Antibody Fv edits against a PRC-barrel domain-containing protein

The target was a PRC-barrel domain-containing protein from Candidatus Yanofskybacteria.

Target sequence: MRLSLSQKWVDKLVNLPETGMGYQIVDVYLESGAIVRKILVINCEELVIHPPWTFFENDIQDICLSPQNKQA

Starting Fv, with VH and VL each numbered sequentially: VH: EVQLVESGGGLVQPGGSLRLSCAASGFPFDLFYIHWVRQAPGKGLEWVASIVADEGTTSYADSVKGRFTISADTSKNTAYLQMNSLRAEDTAVYYCARKTKTFLAYWGQGTLVTVSS VL: DIQMTQSPSSLSASVGDRVTITCRASQSISSLLAWYQQKPGKAPKLLIYSASTLESGVPSRFSGSRSGTDFTLTISSLQPEDFATYYCQQSYRSPLTFGQGTKVEIK

All structures and binding changes here were computational predictions rather than measurements.

The first round, V52I in VH CDR-H2, was predicted to be very harmful. Val52 had only grazed the target's Arg2, whereas isoleucine packed against it, and VH Phe32 lost its contact with target Tyr23. The extra bulk may have shifted the fit at a cost elsewhere.

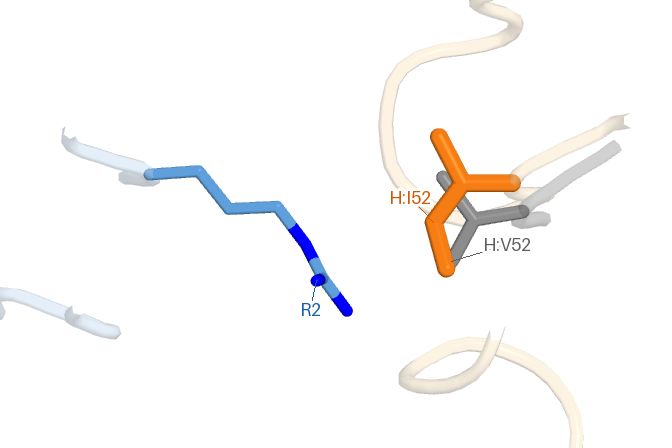
VH V52I beside target Arg2, with the old side chain gray, the new one orange and target residues blue. The close-ups each come from a single predicted structure, whose polar contacts are dashed; some don't hold up in repeat predictions, and the text doesn't count them.

F103L in VH CDR-H3 ranked far lower than the parent sequence. Phe103 had made only glancing contact with target Val14, yet the leucine variant could not be placed reliably. So light a contact does not explain the loss; the ring may have supported the loop's shape.

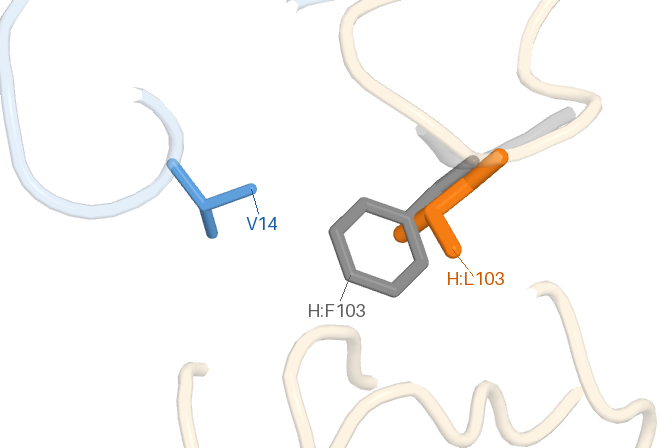
VH F103L near target Val14.

E55D, in VH CDR-H2, was predicted to be harmful. Glu55 had packed against target Arg2 and hydrogen bonded to its backbone, while aspartate hardly reached it. The charge was unchanged, so the missing methylene was the likely problem.

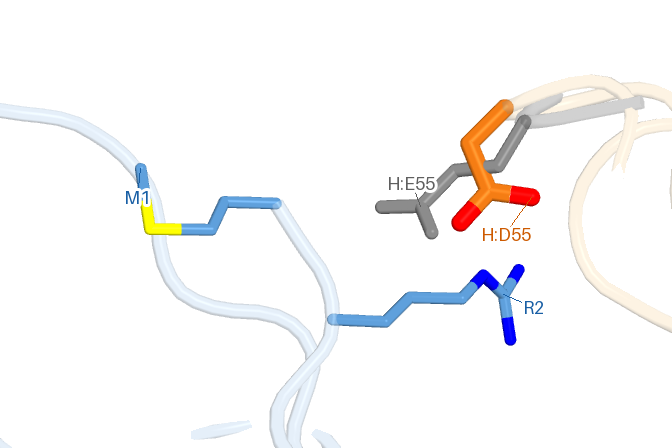
VH E55D with target Met1 and Arg2.

Round four tried Y33L in VH CDR-H1, which ranked much lower. Tyr33 had both rested against target Glu46 and hydrogen bonded to it. Leucine has neither a flat ring nor a hydroxyl to offer a carboxylate, which may be why no dependable complex emerged.

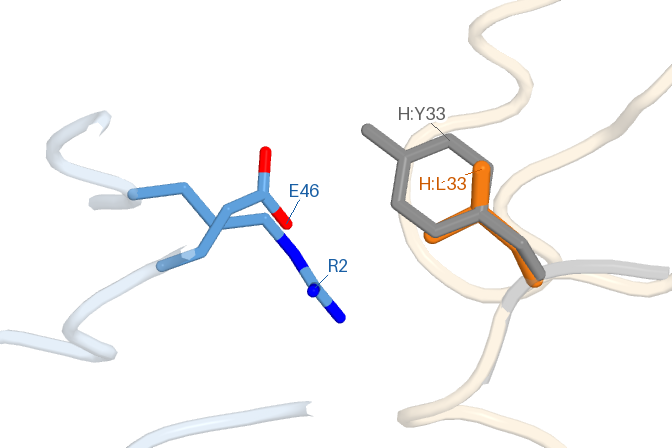
VH Y33L with target Arg2 and Glu46.

The VH CDR-H3 edit K101F was predicted to be strongly harmful. Lys101 had hydrogen bonded to the backbones of target Val14 and Leu16 and packed against Val14, Glu18 and Cys44, while its own backbone bonded to Glu18 and Asn43. With phenylalanine, the pose became uncertain. A rigid ring probably could not replace a flexible chain whose amine donates to backbone carbonyls.

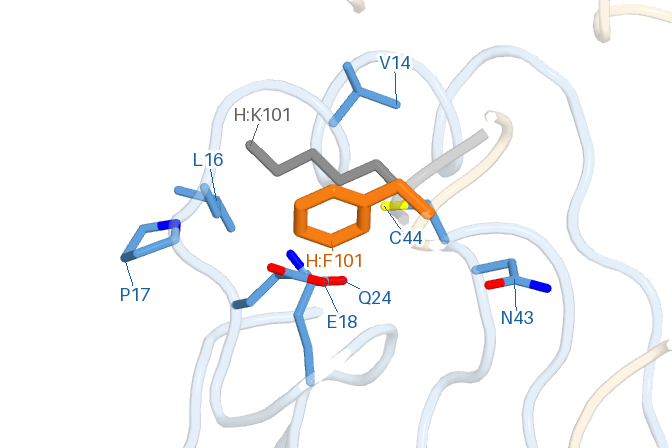
VH K101F among target Val14, Leu16, Glu18, Asn43 and Cys44.

In VL CDR-L1, S30D ranked lower than the parent sequence. Ser30 had hydrogen bonded to Asp11 on the target's helix. Aspartate put a negative charge beside that carboxylate, presumably turning a favorable pairing into repulsion.

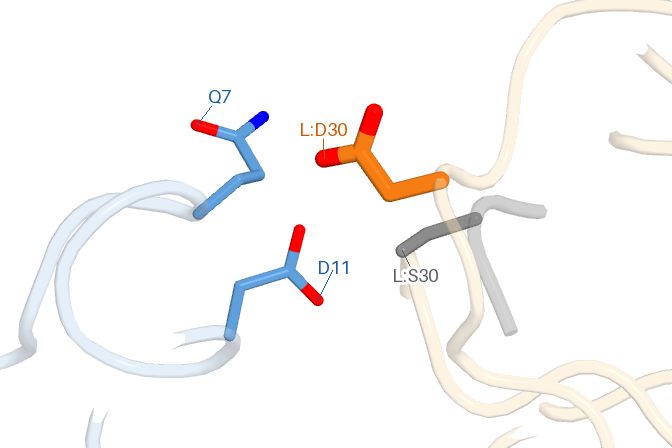
VL S30D near target Gln7 and Asp11.

Round seven, F32N in VH CDR-H1, was predicted to be very harmful. Phe32 had lain against target Gly22, Tyr23 and Ile42, a largely nonpolar patch suited to a broad ring. Asparagine gave no trustworthy pose, plausibly because it could not cover that surface.

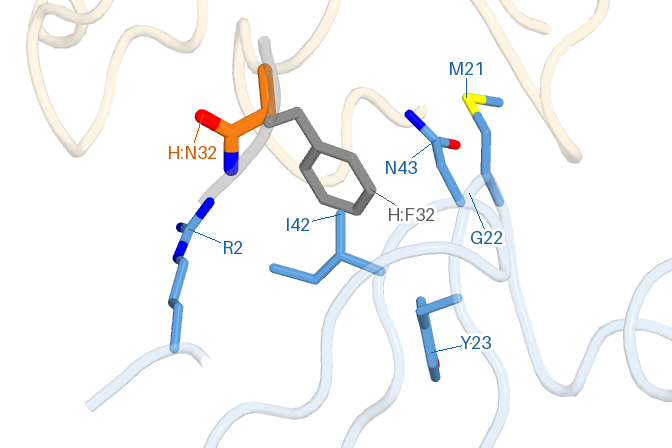
VH F32N facing target Gly22, Tyr23 and Ile42.

S50Y in VL CDR-L2 ranked lower. Ser50 had only brushed target Val14; tyrosine packed against Val14 and Asp11 and hydrogen bonded to Asp11. Elsewhere, VL Ser30 gained packing with target Gln7, and VH Thr102 formed a backbone bond with target Asn43. However, VH Lys99 lost its backbone bond and packing with Asn43, and VH Lys101 lost its backbone bond to target Glu18. The disturbance to CDR-H3 apparently outweighed the gains.

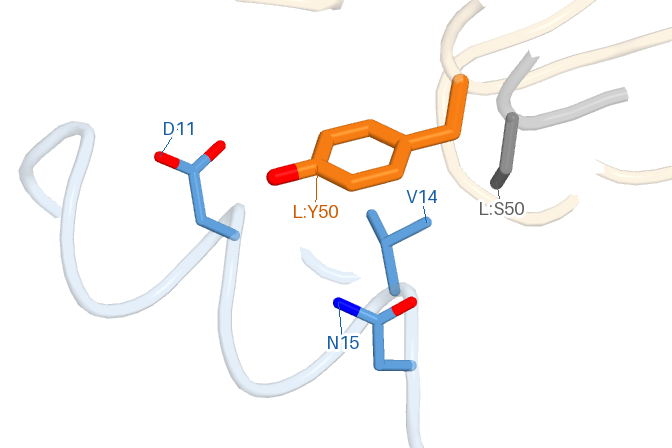
VL S50Y with target Asp11, Val14 and Asn15.

For T100N in VH CDR-H3, the predicted effect was harmful. Thr100 had sat at the edge of contact with target Glu18, Gly22 and Asn43. Asparagine added a hydrogen bond to the Gly22 backbone, but VH Phe32 no longer packed against target Tyr23. The new bond may not have paid for burying an amide and loosening that packing.

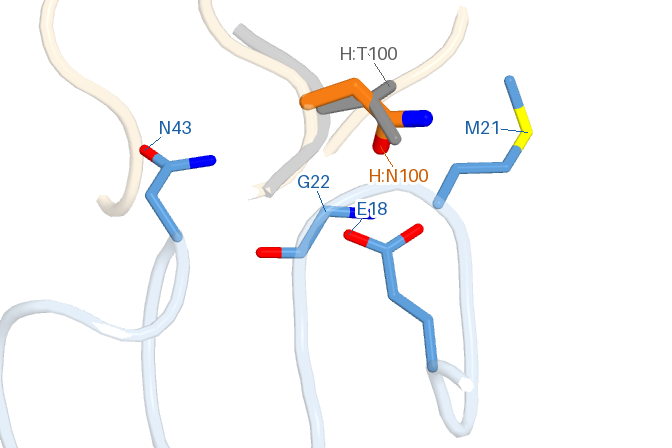
VH T100N with target Glu18, Met21, Gly22 and Asn43.

Round ten made L31Y in VH CDR-H1, and it ranked far lower. Leu31 had bonded to target Arg2 through its backbone, which tyrosine could in principle also do, yet the variant had no well-defined placement. The larger ring may have crowded the nearby target surface.

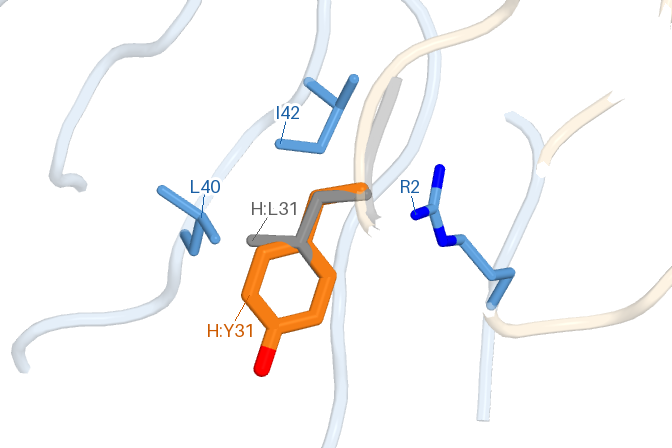
VH L31Y near target Arg2, Leu40 and Ile42.

R98H, at the base of VH CDR-H3, was predicted to be harmless, ranking about level with the parent sequence. Arg98 had hydrogen bonded to the backbone of target Met21, which the shorter histidine scarcely touched. That bond therefore seemed dispensable, but with no gain the edit was not kept.

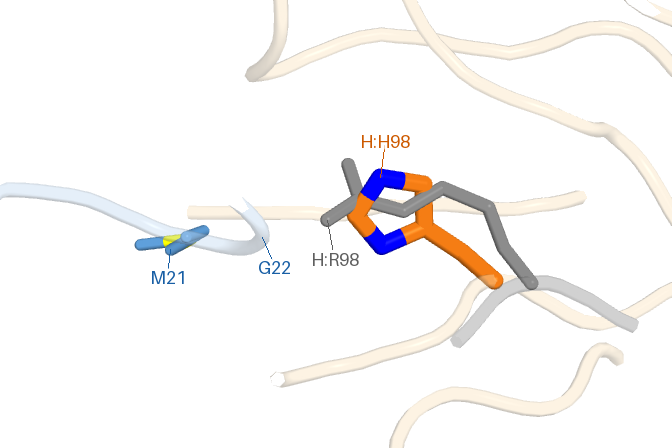
VH R98H beside target Met21 and Gly22.

Round twelve tested VH F32I, which ranked much lower. Isoleucine kept the position hydrophobic, but the ring's contacts with target Gly22, Tyr23 and Ile42 gave way to an unreliable pose. Taken with F32N, this suggested that the patch needed the ring's size and flatness as well as its nonpolar character.

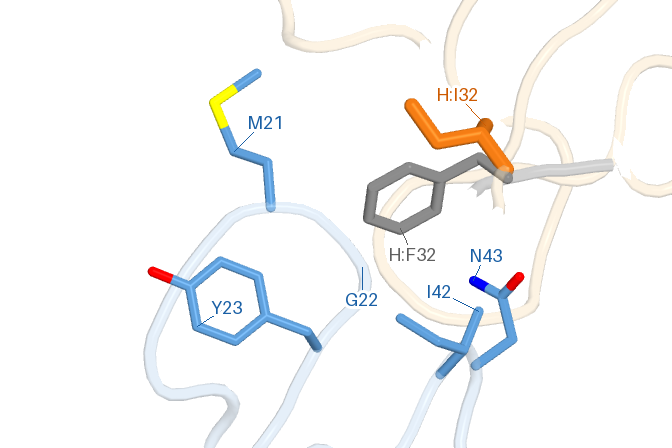
VH F32I laid onto the parent's pose, with target Gly22, Tyr23 and Ile42.

Y92N in VL CDR-L3 was predicted to be helpful. Tyr92 had packed against Gln7 on the target's helix, and asparagine hydrogen bonded to it instead. A compact amide, able to donate and accept, probably suited this polar residue better than a bulky ring. The variant became the parent sequence.

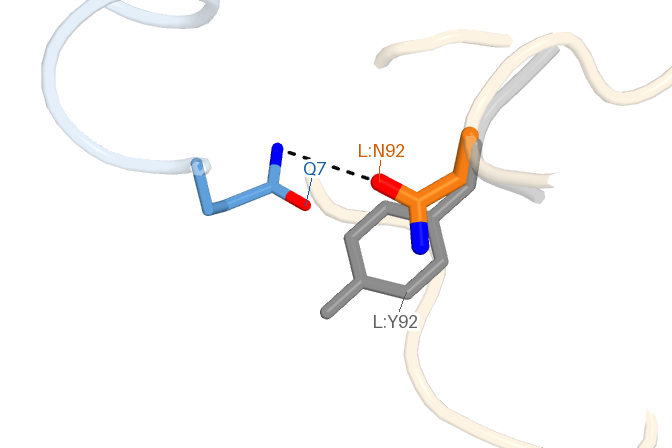
VL Y92N next to target Gln7.

Round fourteen repeated VH F32I on the new parent sequence, and it ranked far lower. Here Phe32 had packed against target Met21 as well as Gly22, Tyr23 and Ile42. Isoleucine again left the complex unresolved, so the apparent need for the ring survived the VL change.

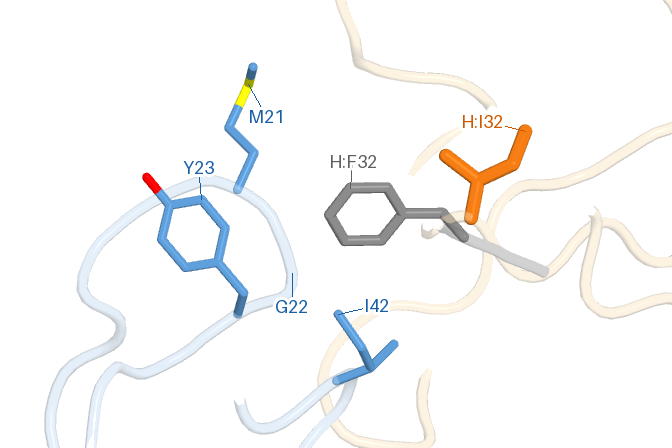
VH F32I laid onto the parent's pose, with target Met21, Gly22, Tyr23 and Ile42.

T102R in VH CDR-H3 was predicted to be severely harmful. Thr102 had packed against target Glu45. Although arginine might have paired with that acid, no credible pose was found. Its length may have been too much for the space, and VH Lys99 already supplied Glu45 with a salt bridge.

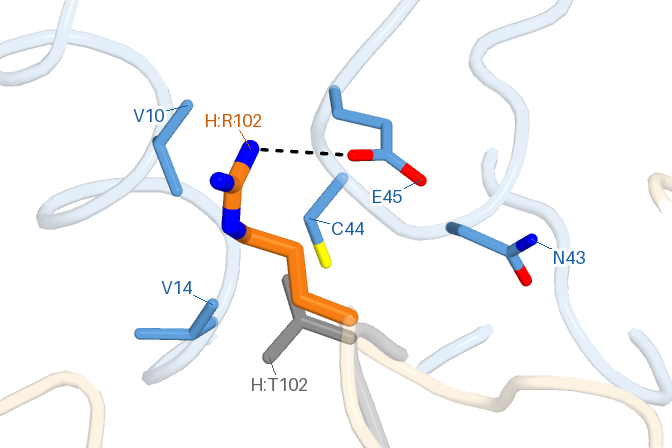
VH T102R with target Val14, Asn43, Cys44 and Glu45.

With T100I in VH CDR-H3, the design ranked higher than the parent sequence. Threonine had only skimmed target Glu18, Gly22 and Asn43, whereas isoleucine packed against Met21. It keeps threonine's branched shape but is larger and wholly nonpolar. Given the result with asparagine, this site seemed to prefer hydrophobic contact to an added hydrogen bond. The edit was kept.

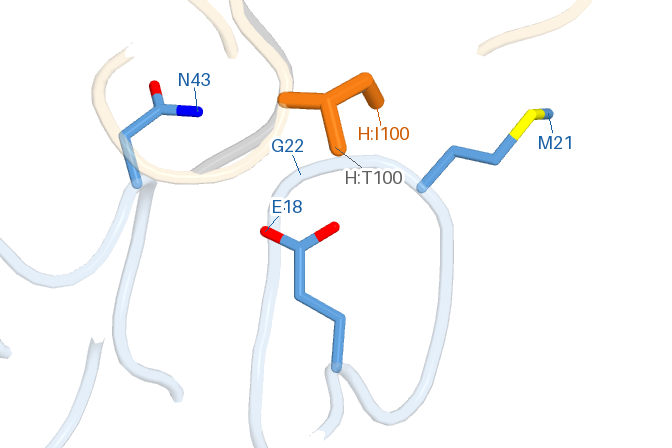
VH T100I with target Glu18, Met21, Gly22 and Asn43.

The best design overall carried VL Y92N/VH T100I. It ranked far higher than the start, with a confidently predicted interface.

Final Fv: VH: EVQLVESGGGLVQPGGSLRLSCAASGFPFDLFYIHWVRQAPGKGLEWVASIVADEGTTSYADSVKGRFTISADTSKNTAYLQMNSLRAEDTAVYYCARKIKTFLAYWGQGTLVTVSS VL: DIQMTQSPSSLSASVGDRVTITCRASQSISSLLAWYQQKPGKAPKLLIYSASTLESGVPSRFSGSRSGTDFTLTISSLQPEDFATYYCQQSNRSPLTFGQGTKVEIK

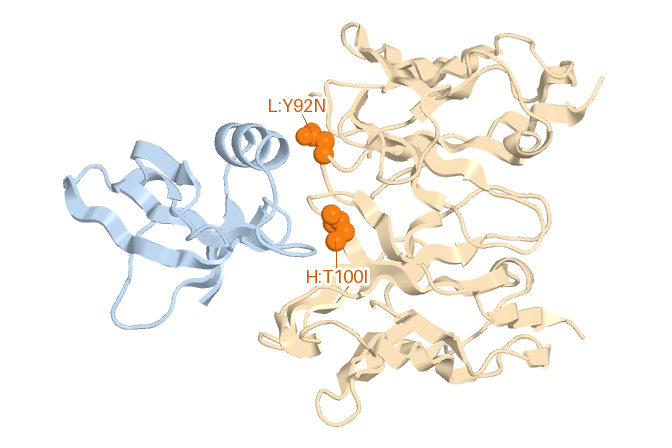
The final complex, with the target pale blue, the binder pale orange and the side chains that differ from the start as orange spheres.

The predictions favored an interface carried mainly by VH. They called for an aromatic Phe32 over target Gly22, Tyr23 and Ile42, and a nonpolar Ile100 joining VH Val2 and Tyr106 around target Met21. In CDR-H3, they favored a slender, hydrogen-bonding Lys101 against the target backbone, a small Thr102 near target Glu45, and the Phe103 ring, which packed against target Val14 in the final model. Target Glu46 suited VH Tyr33, and target Arg2 suited the reach of VH Glu55. The salt bridges from VH Asp54 to Arg2 and VH Lys99 to Glu45 persisted but were never tested.

Along the target's helix, the predictions favored small, neutral, polar VL residues: Ser30 for Asp11 and Asn92 for Gln7. They disfavored an acid next to Asp11, replacing the rings at VH 32, 33 or 103, and added bulk at VH 31, 52 or 102 or at VL 50. New contacts were not predicted to help when they came at the expense of existing ones in CDR-H1 or CDR-H3.